Biochemist: The target is shikimate kinase from Gudongella, an enzyme on the pathway to aromatic amino acids.

Target sequence: MKNIVLIGMSGVGKSVKGRFLAKNMGWRFLDTDKMISDEMGMTIEEIFEKYGEPYFREKEKEILRAAMSGENTVISTGGGIILDPENVKLMKEQGIVFFLHGSIDSIASNIESSSIARPLLAGDGELRDRIERLYRSREALYYSSCHMAIHLDGMTRSEFSRKIKDSYRKLLTC

Starting design, a 73-residue minibinder: SDVILDFPSDEEAERRFEAMLEFQMKRLIARGLITPGSSEEEALDAAERAFPPVGRVLRQASGFRDAIRARRQ

In silico complex, binder last:
């Protein structure tokens, strides 16, 4: 069966919800950022610092091709995966793409509680404002890059899994 | 093809689309592609010319918002 691809901001819960969904379906779960960091033996922050963003984006593109090559897989992607239109084309050809979105406050809370540094959010000013600016700059691109957008506010993991499964069935028959 | 937009309520959907449209109109103004007095239709046309994938989503969002408003009126 076609893969399920999850896109959206870092901190929205793609990996947590995606892993639960995959287990519920009896499918594989892949996280493209984790695949990159595992392959390189470095954190995402270390890769940006040592090699720069253009290098990371090429690595991301290679990893996405590997992740999308199979079937019956839930794939959680990095927040910037949609910046390359070739990635979007591949995801839509080999999978059903869901944009997961939630409140800026929820995203900020998740990021603040994480030990994972995020290079694209570095800078002056309050973290929430930097997250919001990054999100607003990408928002329309997320919408244009997915088959369906899912609003997460107030949704449990079980409700999420049911929603995705029902929507996936409908999208396959269209 | 159109994106399926699934929100918990018509009110939330309308609010999100208004925010997205407002942000993109400000972006178009900042780039000199429209003026603050430009109509929404002029802004949607400008967005489709300058940023085709984004412009298509904005036109869909505008239509969805209008349908919500029509149901309420």
């Amino acid at each position: 069966m076609k893969n399920i691809v999850l896109i959206g901001m870092s901190g929205v819960g793609k990996s947590v919800k995606g892993r639960f969904l995959a287990k519920n379906m009896g499918w594989r779960f892949l996280d493209t950022d984790k695949m990159i960091s595992d392959e390189m033996g470095m954190t995402i922050e270390e890769i940006f610092e040592k090699y720069g963003e253009p290098y990371f984006r090429e690595k991301e593109k290679e990893i996405l091709r590997a992740a999308m090559s199979g079937e019956n897989t839930v794939i959680s992607t990095g927040g910037g995966i949609i910046l390359d239109p070739e990635n979007v084309k591949l995801m839509k050809e080999q999978g059903i793409v869901f944009f997961l979105h939630g409140s800026i406050d929820s995203i900020a809370s998740n990021i603040e509680s994480s030990s994972i540094a995020r290079p694209l959010l570095a800078g002056d000013g309050e973290l929430r404002d930097r997250i919001e600016r990054l999100y607003r700059s990408r928002e329309a691109l997320y919408y244009s890059s997915c088959h369906m957008a899912i609003h997460l506010d107030g949704m449990t993991r079980s409700e999420f899994s049911r929603k995705i499964k029902d929507s996936y069935r409908k999208l396959l028959t269209c | 093809s159109d994106v399926i937009l699934d929100f918990p309520s018509d009110e939330e959907a309308e609010r999100r689309f208004e925010a997205m449209l407002e942000f993109q109109m400000k972006r178009l103004i900042a780039r000199g592609l429209i003026t603050p007095g430009s109509s929404e239709e002029e802004a949607l046309d400008a967005a489709e010319r300058a940023f085709p994938p984004v412009g298509r989503v904005l036109r869909q969002a505008s239509g969805f918002r209008d349908a919500i408003r029509a149901r309420r009126q």

Which site are we looking at?

Structural biologist: The target's helical stretch from Arg136 to Ser144, the loop and strand running on to His151, and nearby His101, Lys163 and Leu171. Every structure and binding effect here is computed, not measured.

Biochemist: Round 1 is E12F, in the binder's first helix. What happens?

Structural biologist: The variant is more likely to bind, by the model, and becomes the working design. The starting design has no reliable placement, whereas this one settles with Phe12 against the target's His151. An aromatic ring plausibly suits that flat histidine side chain.

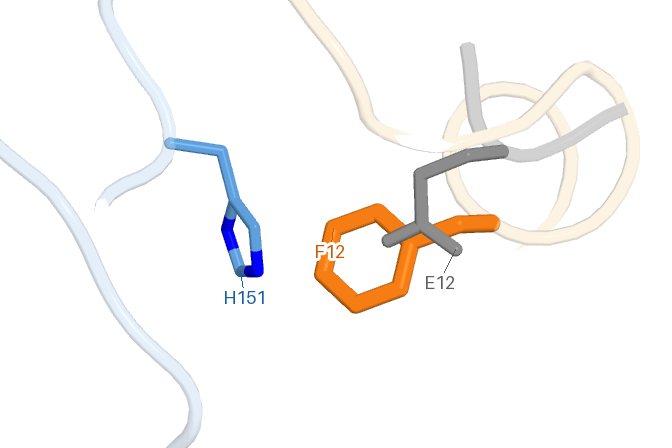
E12F beside the target's His151, with the old side chain gray, the new one orange and target residues blue. Here and below, any dashes link polar atoms that lie close in one sampled model; a bond that most other predictions lack is treated as absent in the text.

Biochemist: Round 2 makes V3H, in the binder's opening loop.

Structural biologist: That is predicted to be damaging, so Val3 stays. Valine rests against the target's Met148; with histidine, the binder's position becomes uncertain. A larger, more polar ring may fit that greasy neighbor poorly.

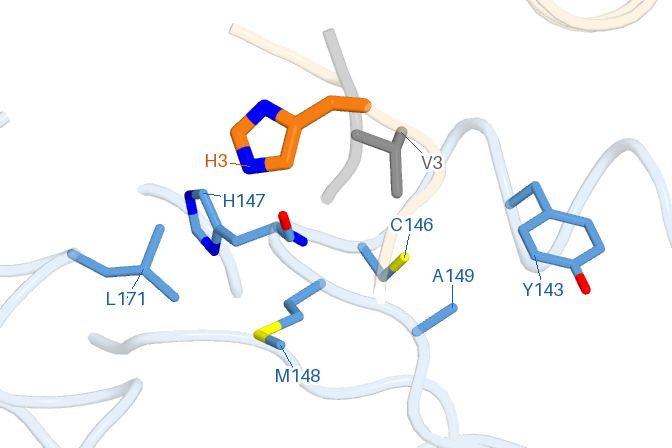
V3H with the target's Tyr143, Cys146, His147, Met148, Ala149 and Leu171.

Biochemist: What about V57L, in the third helix, for round 3?

Structural biologist: It is predicted to be advantageous and is carried forward. Valine touches the target's Tyr143 and Ser144, and the longer leucine also reaches Ala140. Elsewhere, Val3 leaves Met148, and the binder's Arg16 no longer sits near the like-charged Arg136. Fuller packing and less repulsion could both contribute.

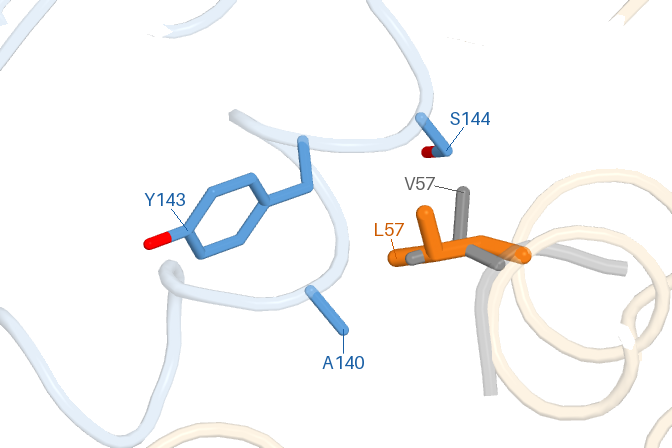
V57L with the target's Ala140, Tyr143 and Ser144.

Biochemist: Round 4 tries L5P in the opening loop.

Structural biologist: The binder is far less likely to bind, by the model, so Leu5 remains. Leucine lies against the target's Tyr143, but the proline variant has no dependable placement. Proline shortens the side chain and constrains the backbone, and either could upset the fit.

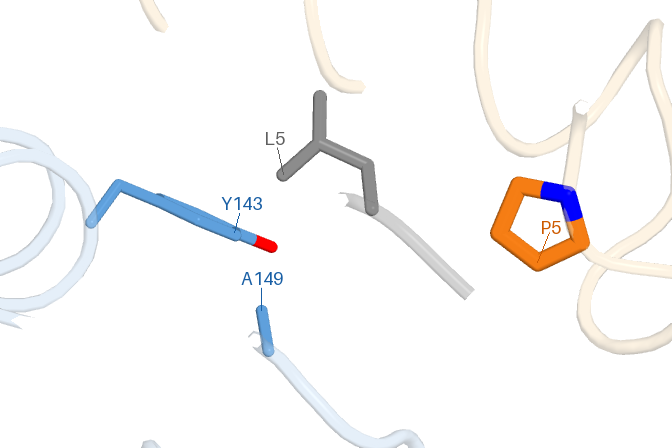
L5P laid onto the earlier design's pose, with the target's Tyr143 and Ala149.

Biochemist: And F23V, in the first helix, in round 5?

Structural biologist: This mutation is predicted to be strongly advantageous and joins the working design. Phenylalanine touches the target's Arg136 and Ser137, valine only Arg136. I infer that the smaller side chain lets the helix seat more comfortably.

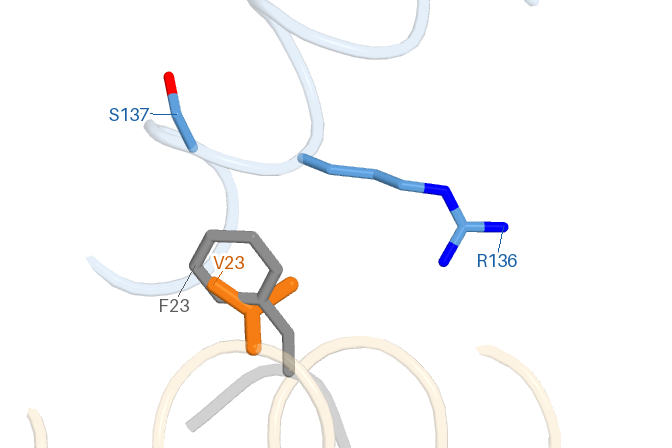
F23V with the target's Arg136 and Ser137.

Biochemist: Round 6 reverses a charge on that helix with K26E.

Structural biologist: It is predicted to be tolerated, with essentially no change, and we keep Lys26. Neither side chain makes lasting contact with the target. The binder's Arg27 gains a hydrogen bond to the backbone of the target's Ser137, without evident benefit.

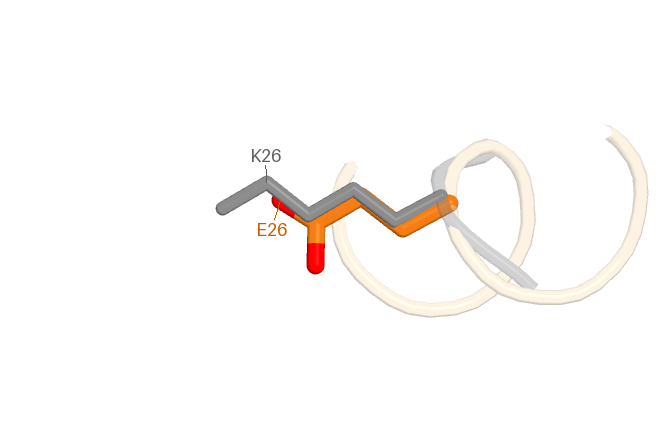
K26E, with no target residue close enough to be drawn.

Biochemist: How does F64L, in the third helix, fare in round 7?

Structural biologist: By the model, the variant is far more likely to bind, and it becomes the working design. Neither residue consistently touches the target, so contacts don't explain this. An effect on the binder's own packing is possible.

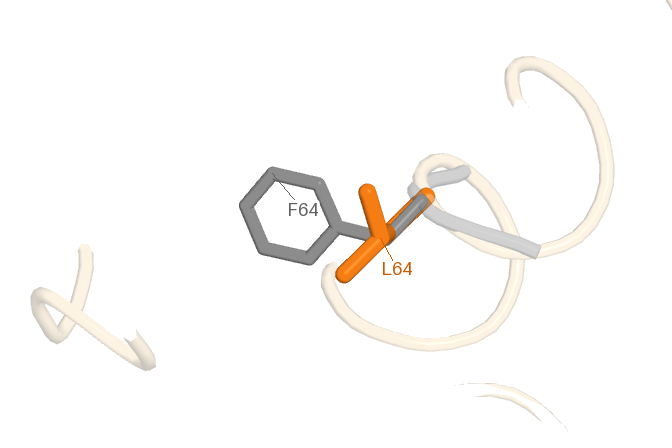
F64L, with no target residue near enough to show.

Biochemist: Round 8 brings M20F, in the first helix.

Structural biologist: That is predicted to be severely damaging, and Met20 stays. Methionine lies across the target's Glu139, Ala140 and Tyr143; phenylalanine misses Ala140. The binder's Asp6 also loses its hydrogen bond to His151, Phe7 leaves that histidine, and Val23 leaves Arg136. The rigid ring may shift the whole interface.

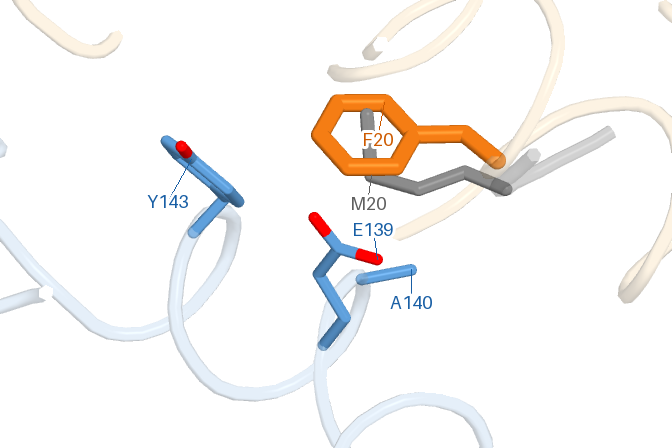
M20F with the target's Glu139, Ala140 and Tyr143.

Biochemist: What does F7P do to the opening loop in round 9?

Structural biologist: It leaves the binder much less likely to bind, by the model, and is dropped. Phe7 spans the target's Tyr143 and His151, while the proline variant cannot be placed with confidence. Losing that aromatic bridge probably matters, though backbone strain could too.

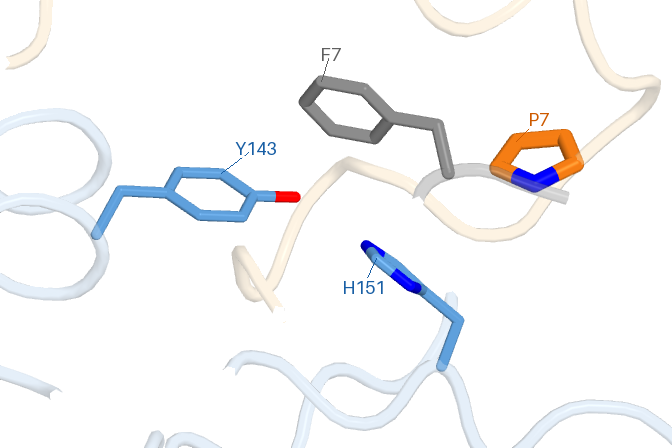
F7P overlaid on the earlier design's pose, with the target's Tyr143 and His151.

Biochemist: Round 10 is M20L.

Structural biologist: Leucine is predicted to be severely damaging, so methionine remains. It touches the same target residues, and the binder's Asp6 gains a backbone hydrogen bond with Ala149. Yet the Asp6 and Phe7 contacts with His151 disappear, as does Val23's with Arg136. Methionine's flexible, unbranched shape seems to matter beyond its greasiness.

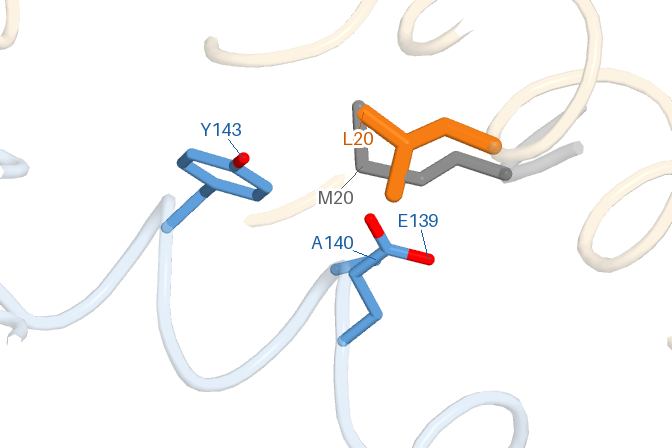
M20L with the target's Glu139, Ala140 and Tyr143.

Biochemist: And I4K, in the opening loop, for round 11?

Structural biologist: The model makes this variant far less likely to bind, and Ile4 stays. Both residues form backbone hydrogen bonds with the target's His147 and Ala149 and touch Met148 and Leu171. However, the binder's Val23 loses Arg136 and Val54 loses Leu141. A charge on that hydrophobic patch is probably costly, and isoleucine better suits a strand-like backbone.

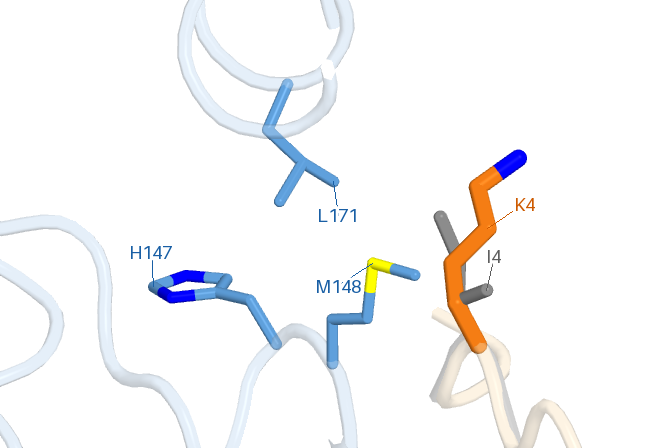
I4K with the target's His147, Met148 and Leu171.

Biochemist: Round 12 puts R16G into the first helix.

Structural biologist: It is predicted to be highly damaging and is set aside. Arg16 forms a salt bridge with the target's Glu139; with glycine, no clear binding arrangement emerges. This mutation alone cannot separate losing the bridge from glycine's tendency to loosen helices.

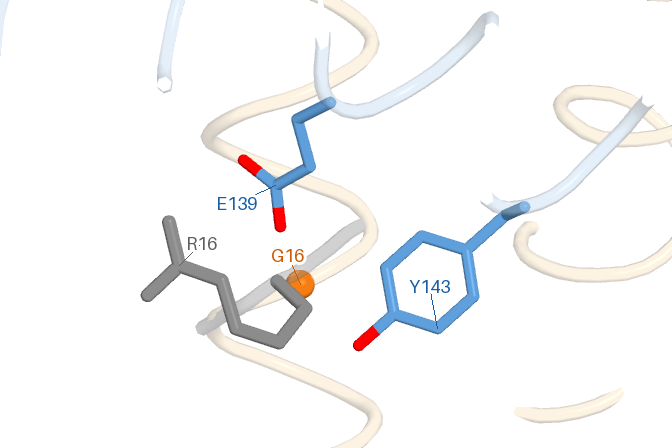
R16G laid onto the earlier design's pose, with the target's Glu139 and Tyr143.

Biochemist: What comes of D6E, in the opening loop, in round 13?

Structural biologist: The binder is less likely to bind, by the model, so we keep Asp6. Glutamate preserves the salt bridge with the target's Lys163 and the backbone hydrogen bond to His151, but stops touching Met148. The binder's Ile4 loses its bond with Ala149, and Leu5 leaves Tyr143. The extra length may displace the loop.

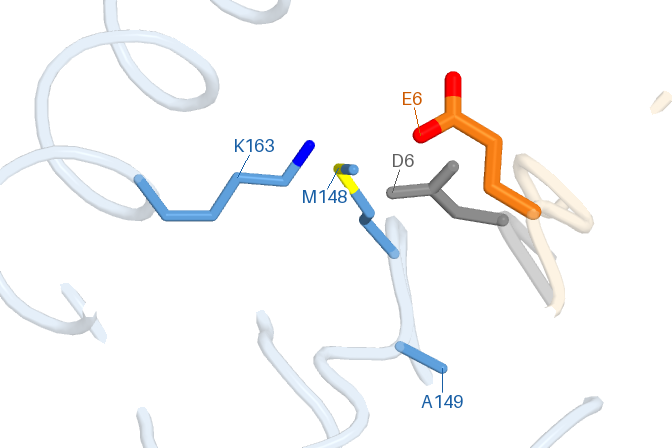
D6E with the target's Met148, Ala149 and Lys163.

Biochemist: Round 14 tries R16S.

Structural biologist: Serine is predicted to be tolerated, with about the same result, and isn't adopted. It only grazes the target's Glu139 and Tyr143, while the binder's Ala19 picks up Arg136 and Val54 loses Leu141. The salt bridge thus looks dispensable, suggesting that glycine's problem is flexibility.

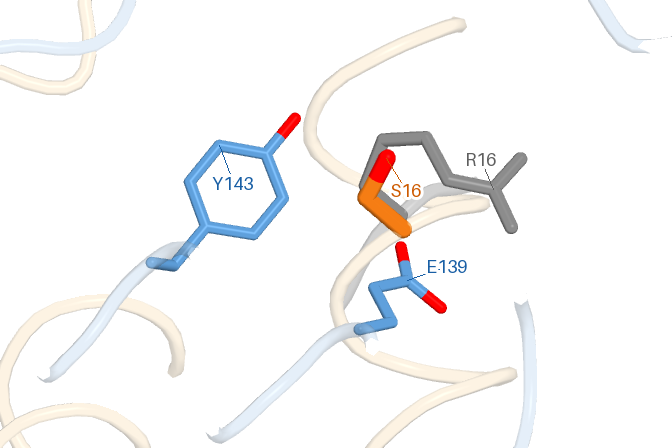
R16S with the target's Glu139 and Tyr143.

Biochemist: How about L5M in round 15?

Structural biologist: This one is predicted to be damaging, and Leu5 is retained. Methionine still meets the target's Tyr143, but the binder's Asp6 and Phe7 lose their contacts with His151. Leucine's shape may help hold the neighboring loop residues in position.

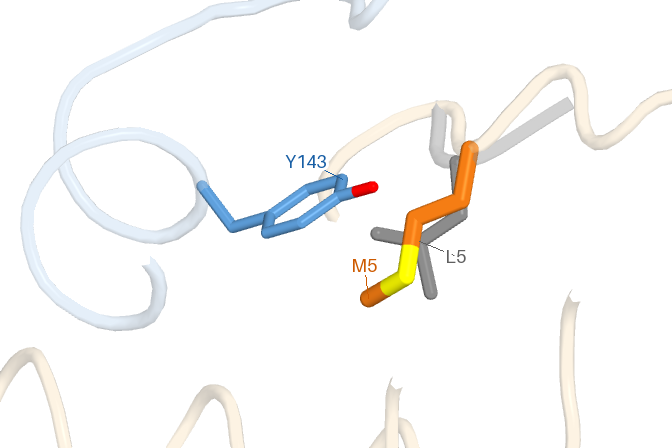
L5M with the target's Tyr143.

Biochemist: Round 16 makes P8A in the same loop.

Structural biologist: By the model, the variant is much less likely to bind, so Pro8 stays. Proline sits against the target's His151, and with alanine the placement becomes unreliable. Its ring probably supplies both a contact surface and useful stiffness.

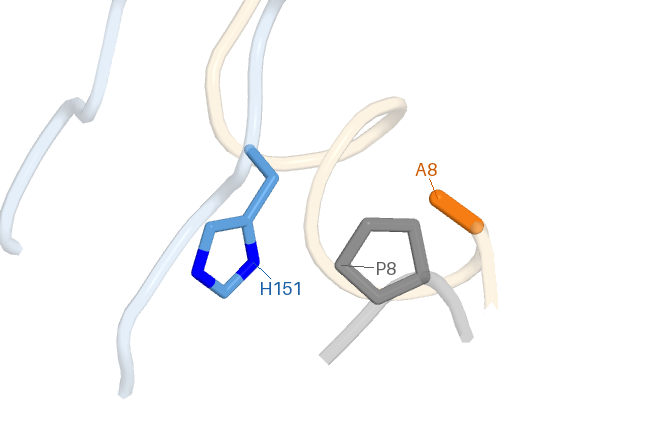
P8A overlaid on the earlier design's pose, with the target's His151.

Biochemist: And M20R, in round 17?

Structural biologist: Arginine is predicted to be severely damaging and is not kept. Where methionine nestles against the target's Glu139, Ala140 and Tyr143, this variant finds no convincing pose. Despite the nearby glutamate, the spot seems unsuited to a bulky charged group.

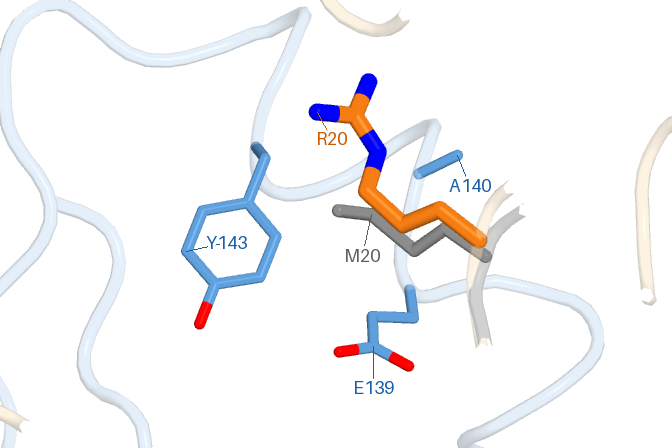
M20R laid onto the earlier design's pose, with the target's Glu139, Ala140 and Tyr143.

Biochemist: Round 18 is R16K.

Structural biologist: The mutation is predicted to be tolerated, making no real difference, and Arg16 remains. Lysine keeps the salt bridge with the target's Glu139, touches Tyr143 and hydrogen-bonds to His101, but approaches the positive Arg136. Those effects may cancel, or this position may simply be permissive.

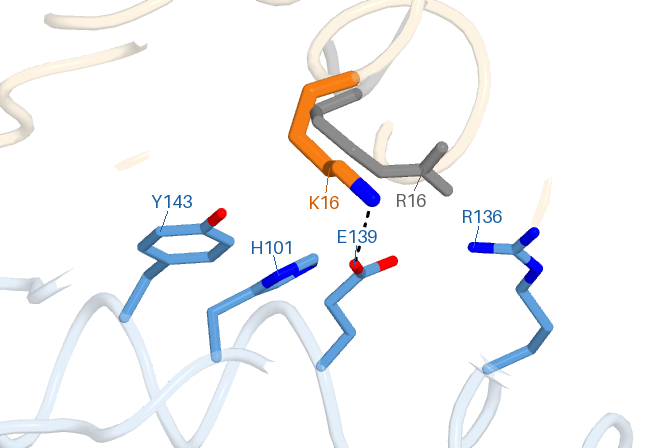
R16K with the target's His101, Arg136, Glu139 and Tyr143.

Biochemist: Which design is best overall?

Structural biologist: The working design from round 7, carrying E12F, V57L, F23V and F64L. By the model, it is far more likely to bind than the start, and its interface is confidently predicted.

Final sequence: SDVILDFPSDEFAERRFEAMLEVQMKRLIARGLITPGSSEEEALDAAERAFPPVGRLLRQASGLRDAIRARRQ

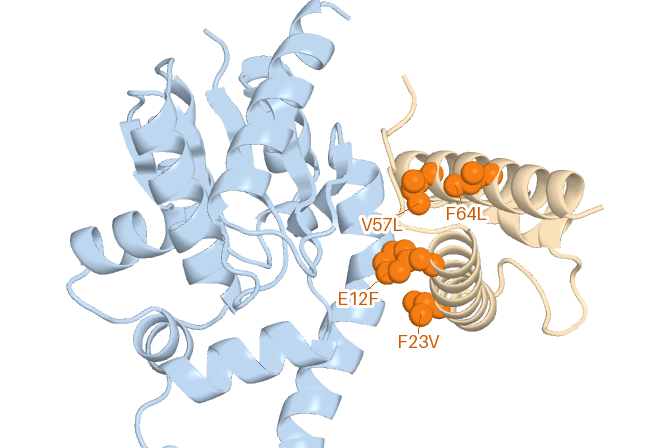
The whole final complex, with the target pale blue, the binder pale orange and side chains that differ from the start as orange spheres.

Biochemist: So what does this target want from a binder?

Structural biologist: The predictions favor a loop lying along the target's strand. In the binder, hydrophobic Ile4 covers Met148 and Leu171 while its backbone pairs with His147 and Ala149, Leu5 meets Tyr143, and the short, acidic Asp6 reaches Lys163. The rings of Phe7, Pro8 and Phe12 gather around His151.

Against the target's helix, they favor flexible methionine at binder position 20, compact valine at 23 and leucine at 57. The binder's Gln24 and Val54 add contacts but are untested. Leucine is preferred at 64, away from the interface, and position 16 accepts arginine, lysine or serine.

They argue against histidine at 3, lysine at 4, proline at 5 or 7, alanine at 8 and glycine at 16. Even conservative swaps at 5, 6 and 20 are predicted to hurt, so match shape as well as chemistry there.